A lone phenylalanine, on a loop beside two helices rich in charged side chains, was the only aromatic residue in this site on bacterial 7,8-dihydroneopterin aldolase. The binder was a nanobody, and both chains are numbered sequentially as shown. All structures and changes in binding were predicted by computation, and none was confirmed by measurement.

Target: MSEKILLSGVRFHGYHGLTRMEREVGGRYSIDLELTYDYSKAIASDRIADTLDYRKVHKIVQEIGREESFQLIEALAGRIVAAIFEQFPVEEIFIRVRKETPVLDGIVESVGVELRRRRQQSST

Starting nanobody: QVQLVESGGGLVQAEGSLRLSCLVSGDTSGAIFLGWYRQAPGKQREFVARILAAGSTKYADSVRGRFTISKDNSKKTLYLQMGSLQPEDTAVYYCRLADLYDYWGQGTQVTVSS

A model of the two together, with the target as the first chain:
């Protein structure tokens, strides 16, 4: 399946990091998402009910990113991916998380992580 | 359309327990999050706990291990079991349902005496 829904440059102020300052003062984050989803029905129908409503995905990103706190941006990325899999019938998710205000010596535009996950089949 | 009604608040001694309930009415098929928030006098409303419609949970660090969020879909009720209560837990507790819009309850007062 090649169909994807894209959210690019979703930004929020979040409270993530190893330092107390990062978790108390916060900083700027940017999220990119690629959601593998078959929207062929919506191509024909032109109806929101026949596709994944990306406004709801945006809400998940904003709520988790702003209100939850993680030490690692890997954990933030994993949390968002897990939440999207729980709520929507997507087959695969690519996520990129950028911390745009990294606490490092020197000038660094951003640090980030990427991960790609397929929906896991339940197994016993 | 969607309405939320909290109950179960009250006065409790430190180290005590309380269970809050939130009755949800209306069309909830679009719900993404259900959760509890609280606001102490003179402070901003803060996140306490959330549960996704599919069941996963997240807690604020200040309540982790002491509070448990759960839901009963057949009764359309969200719960917050609060244990080991401390005076700093004193606040108005709000139930929230989020889809594209936010729906809030009226709040229920919890007062923890020392």

The nanobody's CDR1 lay against target Lys56, Lys59, Ile60 and Glu63. CDR2 reached from Glu63, Glu67 and Glu68 across to Ala83 and Glu86, while CDR3 met the helix running from Arg55 to Glu67. Each mutant was built on, and compared with, the best design so far, the incumbent. Mutated residues are always the binder's, and their partners the target's.

## Gly30Lys and Asp102Ser

Gly30 in CDR1 grazed Lys56, and Asp102 in CDR3 formed a salt bridge with Lys59 near Glu63. The predicted verdict was a severely impaired binder, with no reliable pose. Removing an acid and adding a base probably suited these target lysines poorly, though the two effects could not be separated.

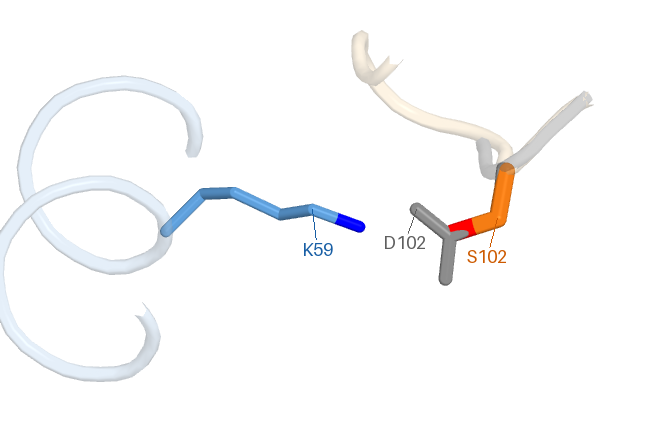
Asp102Ser near target Lys59, overlaid on the earlier pose, with the old side chain gray, the new one orange and target residues blue. Only one of the repeated predictions is pictured each time, with dashes for its possible hydrogen bonds; some don't hold up in repeat predictions, and the text doesn't count them.

## Ile32Phe and Leu52Ile

Ile32 in CDR1 rested on Lys56, Lys59 and Ile60, its backbone hydrogen-bonded to Gln87; Leu52 in CDR2 lay against Ala83 and Glu86. The incumbent was predicted to be much the better binder. The mutant found no convincing placement. Both mutations kept hydrophobic character, so shape was the likelier problem.

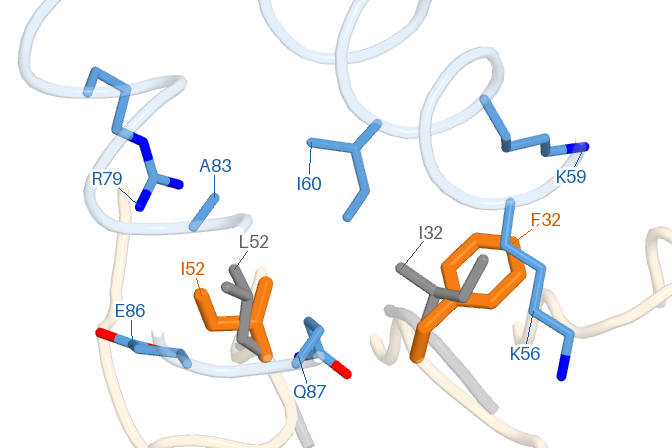
Ile32Phe and Leu52Ile on the earlier pose, with target Lys56, Ile60, Ala83 and Glu86.

## Ala31Ile and Ala53Pro

Ala31 in CDR1 and Ala53 in CDR2 each only brushed Gln87. The pair was predicted to favor binding and became the incumbent. Ile31 stayed peripheral, but Pro53 packed against Gln87. Elsewhere, binder Phe33 reached Ile64, Ser56 hydrogen-bonded to Arg79, and Lys58 to the Ser69 backbone. Proline may have steadied CDR2, although neither mutation was tried alone.

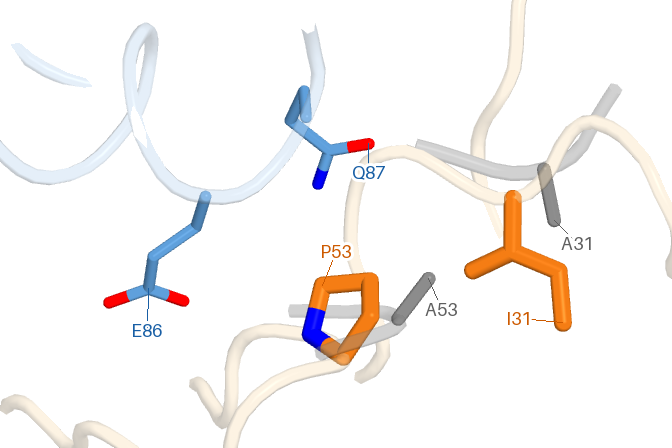
Ala53Pro and Ala31Ile with target Glu86 and Gln87.

## Arg96Trp

Arg96 in CDR3 made salt bridges with Glu63 and Glu67, despite sitting close to the positive Lys59. For predicted binding, the mutation was very harmful, leaving no credible pose. A bulky, neutral indole presumably could not replace a flexible cation between the glutamates.

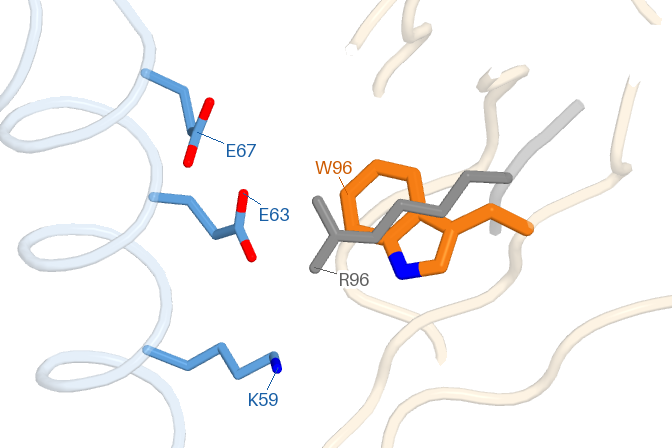
Arg96Trp with target Lys59, Glu63 and Glu67.

## Leu52Ile and Asp99Asn

Leu52 now touched Arg79 as well as Ala83 and Glu86, and Asp99 in CDR3 had a backbone hydrogen bond to Lys59. Think of this pair as a steep downgrade in modelled binding; its placement was uncertain. Isoleucine at 52 had now appeared in two poor mutants, casting suspicion on its β-branch, but losing negative charge near Lys59 could also have mattered.

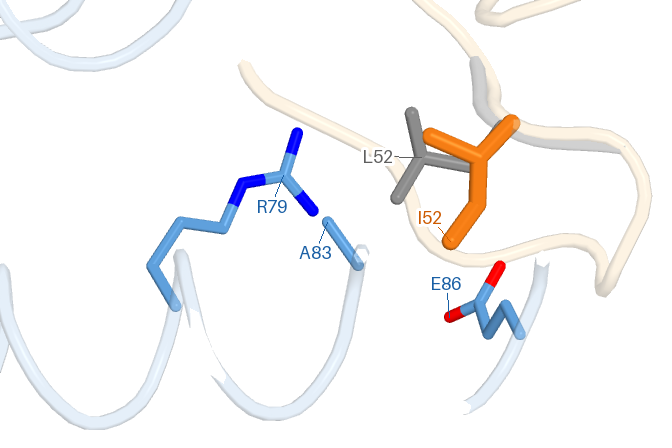
Leu52Ile on the earlier pose, with target Arg79, Ala83 and Glu86.

## Leu100Lys

Leu100 in CDR3 lay across Arg55 and Lys56, with a backbone hydrogen bond to Lys59. The computed verdict was a badly impaired binder that could not be placed with confidence. Leucine probably covered the aliphatic stems of those basic residues, whereas lysine brought another positive charge among them.

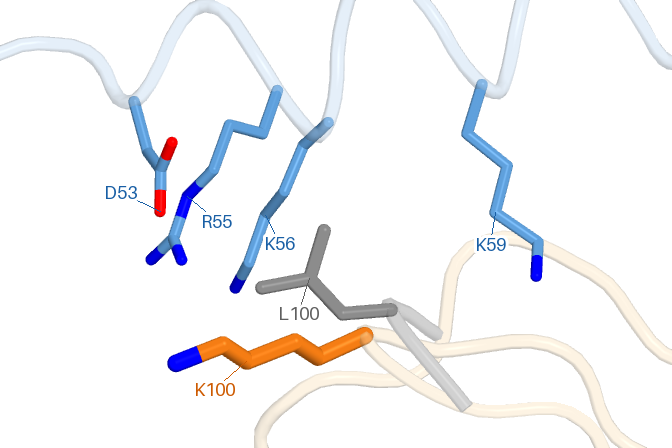
Leu100Lys on the earlier pose, with target Asp53, Arg55, Lys56 and Lys59.

## Ser56Arg and Leu100Ala

Ser56 in CDR2 hydrogen-bonded to Arg79 and Glu86, and Leu100 covered Arg55 and Lys56. Of the two designs, the incumbent was by far the better predicted binder. No dependable complex emerged. Arginine may have crowded target Arg79, or alanine may have been too short to pack.

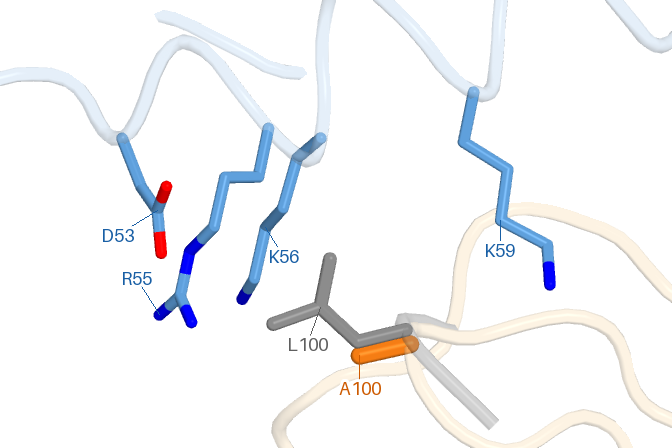
Leu100Ala on the earlier pose, with target Asp53, Arg55, Lys56 and Lys59.

## Leu52Phe and Lys58Glu

Leu52 sat on Arg79, Ala83 and Glu86. Lys58, also in CDR2, touched Glu68 and Phe70 and hydrogen-bonded to the Ser69 backbone. The mutations were predicted to be favorable together, and both were carried forward.

Phe52 contacted Ile60, Ala83 and Gln87, and the backbones of binder Gly55 and Ser56 bonded to Glu86. There were costs: Glu58 kept only Glu68, a like charge, binder Phe33 left Ile60 and Ile64, and binder Arg50 lost its salt bridge to Glu63 and approached Arg79. The ring filling the space between the helices plausibly outweighed these, but it was never tested alone.

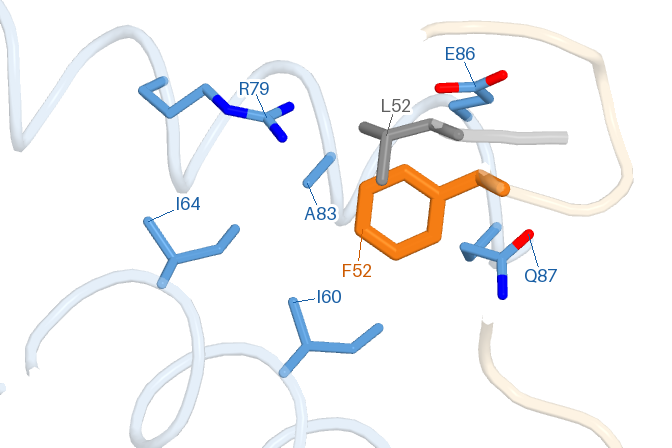
Leu52Phe with target Ile60, Ile64, Arg79, Ala83, Glu86 and Gln87.

## Ala54Asn and Ser56Val

Ala54 in CDR2 rested against Glu86, which Ser56 held through both backbone and side chain. For expected binding, the pair was highly damaging, and no trustworthy pose remained. Valine lacks the hydroxyl, and either larger residue might have crowded this turn.

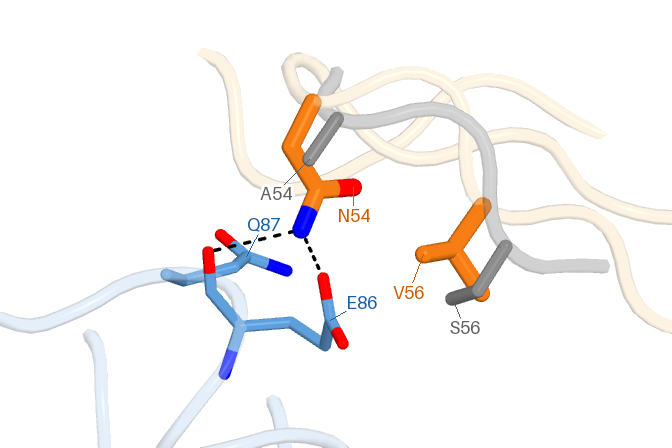
Ala54Asn and Ser56Val with target Glu86 and Gln87.

## Ile32Ser and Phe52Met

Ile32 and Phe52 both touched Ile60, the former also meeting Lys56 and Lys59, the latter Ala83 and Gln87. This amounted to a major downgrade in predicted binding, without a well-defined complex. Trading them for a small polar residue and a flexible one likely weakened the shared hydrophobic patch.

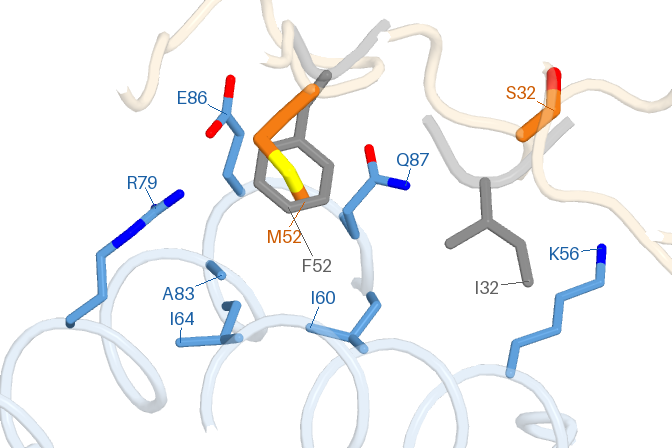
Phe52Met and Ile32Ser on the earlier pose, with target Lys56, Ile60, Ala83 and Gln87.

## Ser56His and Leu100Tyr

Ser56 was hydrogen-bonded to Glu86, and Leu100 leaned on Arg55 and Lys56. The prediction was a greatly impaired binder with an unresolved pose. Either ring may have been too bulky for its position.

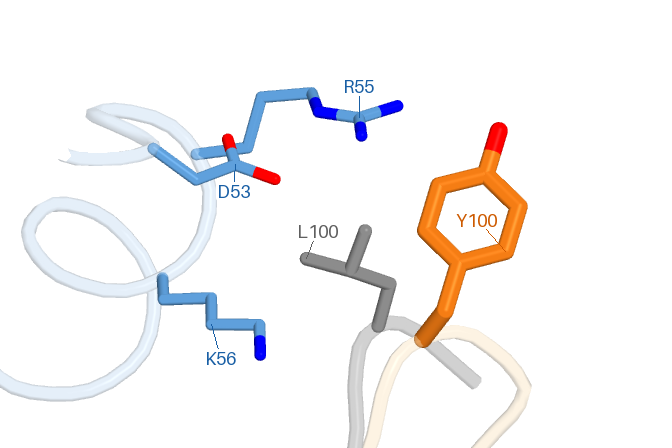
Leu100Tyr on the earlier pose, with target Asp53, Arg55 and Lys56.

## Arg96Asn and Tyr101Phe

Arg96 bridged Glu63 and Glu67, while Tyr101 in CDR3 only skimmed Lys59. The incumbent was the better predicted binder by a wide margin. Phe101 remained marginal, and Asn96 made no lasting contact. Binder Arg50 and framework Tyr37 shifted their polar contacts from Glu67 to Glu63, and Phe52 left Ala83. The missing arginine was the likelier cause, consistent with Arg96Trp.

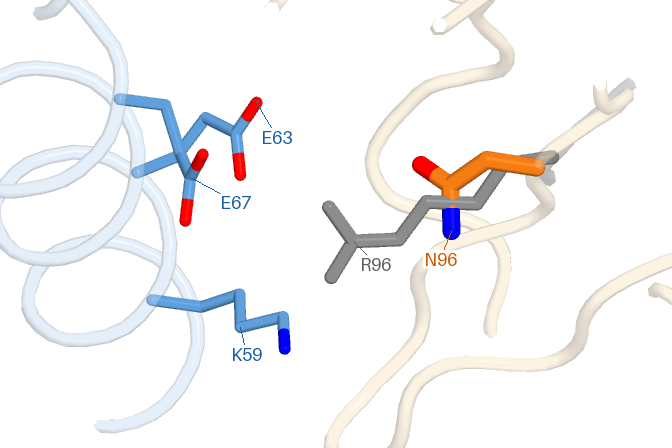
Arg96Asn with target Lys59, Glu63 and Glu67.

## Glu58Asp

Glu58 sat against Glu68, acid beside acid. The mutation was unfavorable for predicted binding. Asp58 kept that awkward neighbor and gained a salt bridge with Arg79, and binder Arg50 regained Glu63. However, Tyr37 left Glu67 for Glu63, and framework Phe47 lost Glu68. The new ion pairs apparently did not repay the disturbed framework contacts.

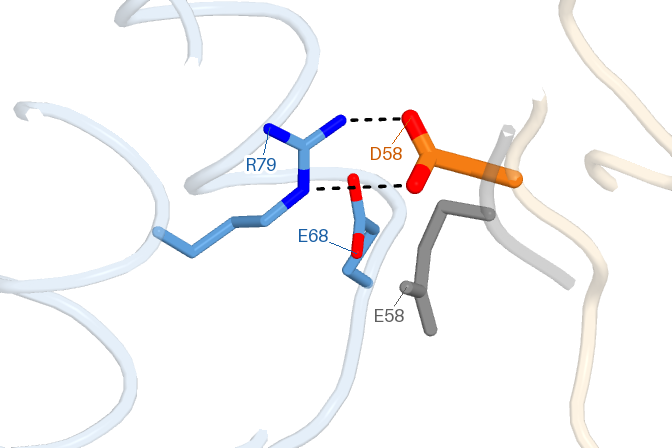
Glu58Asp with target Glu68 and Arg79.

## Leu100Glu

Leu100 packed against Arg55 and Lys56. For modelled binding, the mutation was very harmful, and the nanobody had no reliable placement. An acid might seem to suit those neighbors, but with both charges faring badly here, the position probably needed nonpolar packing.

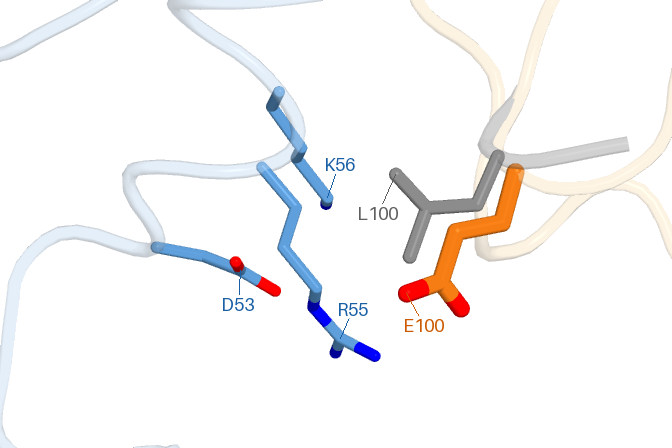
Leu100Glu on the earlier pose, with target Asp53, Arg55 and Lys56.

## Ala98Pro and Asp102Gly

Both CDR3 residues faced Lys59, Ala98 glancingly and Asp102 through a salt bridge. Think of the pair as a large predicted downgrade, with no convincing pose. The carboxylate was gone, as in Asp102Ser, but proline and glycine could also have reshaped the loop.

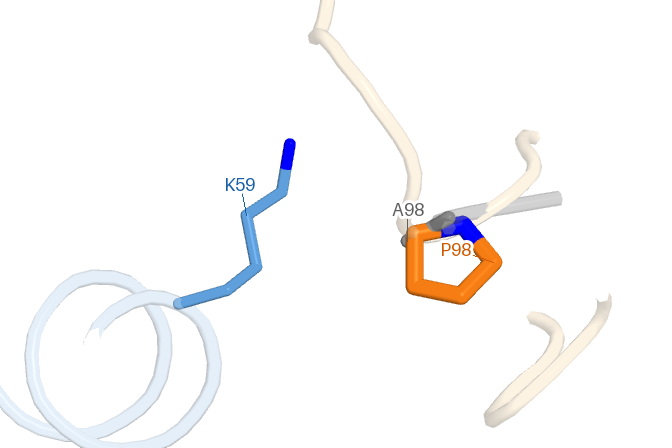
Ala98Pro on the earlier pose, with target Lys59.

## Glu58Tyr

Glu58 still pressed against the like-charged Glu68. The computed verdict was a much improved binder, which became the incumbent. Tyr58 packed on Glu68 and Phe70 and hydrogen-bonded to the Ser69 backbone, though binder Phe47 lost Glu68. Tyrosine restored the loop contacts that lysine had made, probably helping both by removing repulsion and by offering Phe70 an aromatic partner.

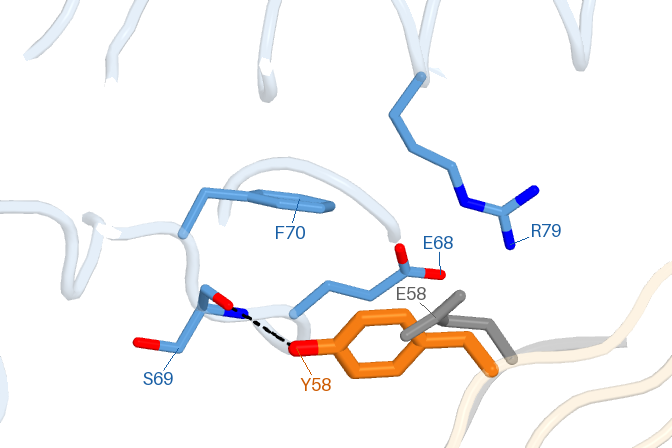
Glu58Tyr with target Glu68, Ser69, Phe70 and Arg79.

## Tyr58Thr and Arg96His

Tyr58 engaged Glu68, Ser69 and Phe70, and Arg96 paired with Glu63 and Glu67. Of the two designs, the incumbent was predicted to bind far better. Thr58 kept Glu68 and bonded to Arg79 but lost Ser69 and Phe70, while His96 merely grazed Glu63. Binder Tyr37 and Arg50 again moved from Glu67 to Glu63, and Gly55 released Glu86. Both replacements seemed too short for the original contacts.

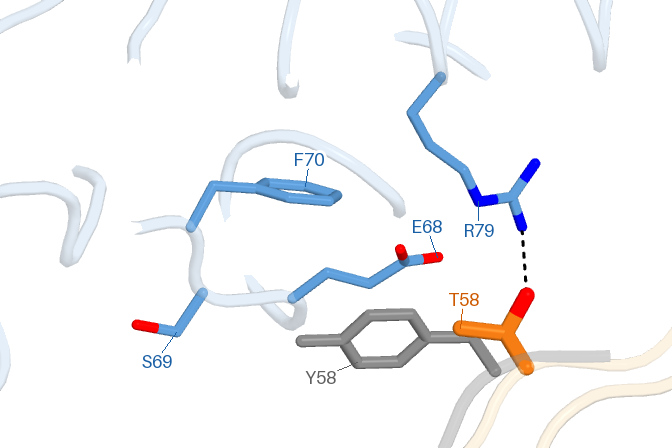
Tyr58Thr with target Glu68, Ser69, Phe70 and Arg79.

## Arg50Ala and Tyr58Ala

Arg50 in CDR2 formed salt bridges with Glu67 and Glu68, lay against Glu63 and bonded to its backbone; Tyr58 held the adjoining loop. The pair was strongly unfavorable for predicted binding and gave no credible complex. Together, the truncations presumably stripped away most of the hold on that acidic stretch.

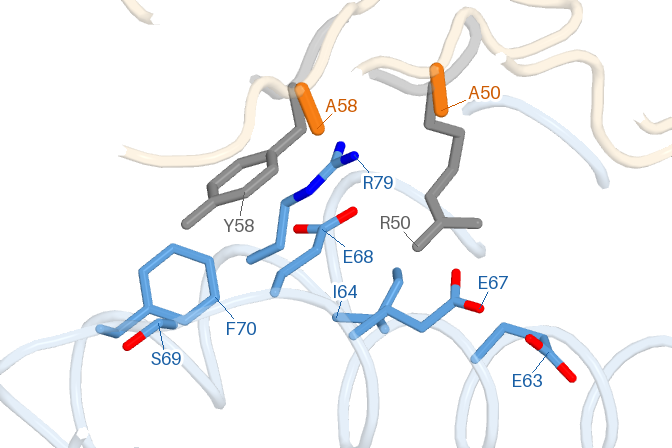
Arg50Ala and Tyr58Ala on the earlier pose, with target Glu63, Glu67, Glu68, Ser69 and Phe70.

## What the predictions favor

The best design carried Ala31Ile, Leu52Phe, Ala53Pro and Lys58Tyr, the last by way of glutamate. It had a confidently modelled interface and was predicted to bind far better than the start.

Final nanobody: QVQLVESGGGLVQAEGSLRLSCLVSGDTSGIIFLGWYRQAPGKQREFVARIFPAGSTYYADSVRGRFTISKDNSKKTLYLQMGSLQPEDTAVYYCRLADLYDYWGQGTQVTVSS

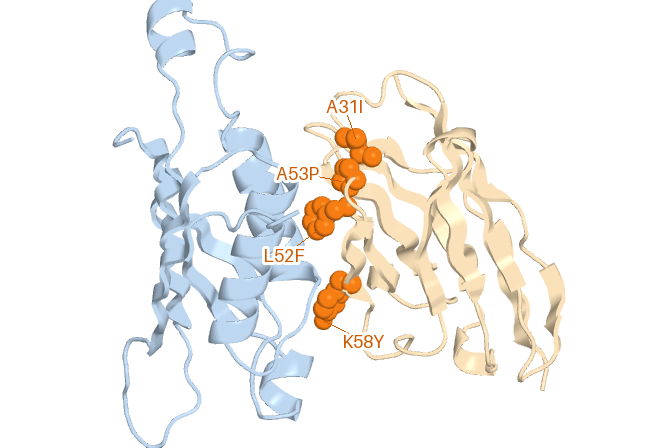
The final complex, with the target pale blue, the binder pale orange and side chains that differ from the start as orange spheres.

The predictions favored long cations against target Glu63, Glu67 and Glu68, supplied by binder Arg96 and Arg50, with Tyr37 hydrogen-bonding to Glu67. The basic end of that helix wanted mostly nonpolar cover: Leu100 on Arg55 and Lys56, and Ile32 on Lys56, Lys59 and Ile60, with Asp102 pairing with Lys59. Tyrosine at binder position 58 suited the loop bearing Phe70. Phe52, finally resting on Arg79 and Ala83, and a compact turn with Ala54 and Ser56 at Glu86 completed the interface.

The clearest things to avoid were a charge at binder position 100, loss of Arg96, and an acid at 58. The cases for keeping Ile32, Arg50, Ser56 and Asp102, and for choosing Phe52 and Pro53, rested on paired mutations and were less certain.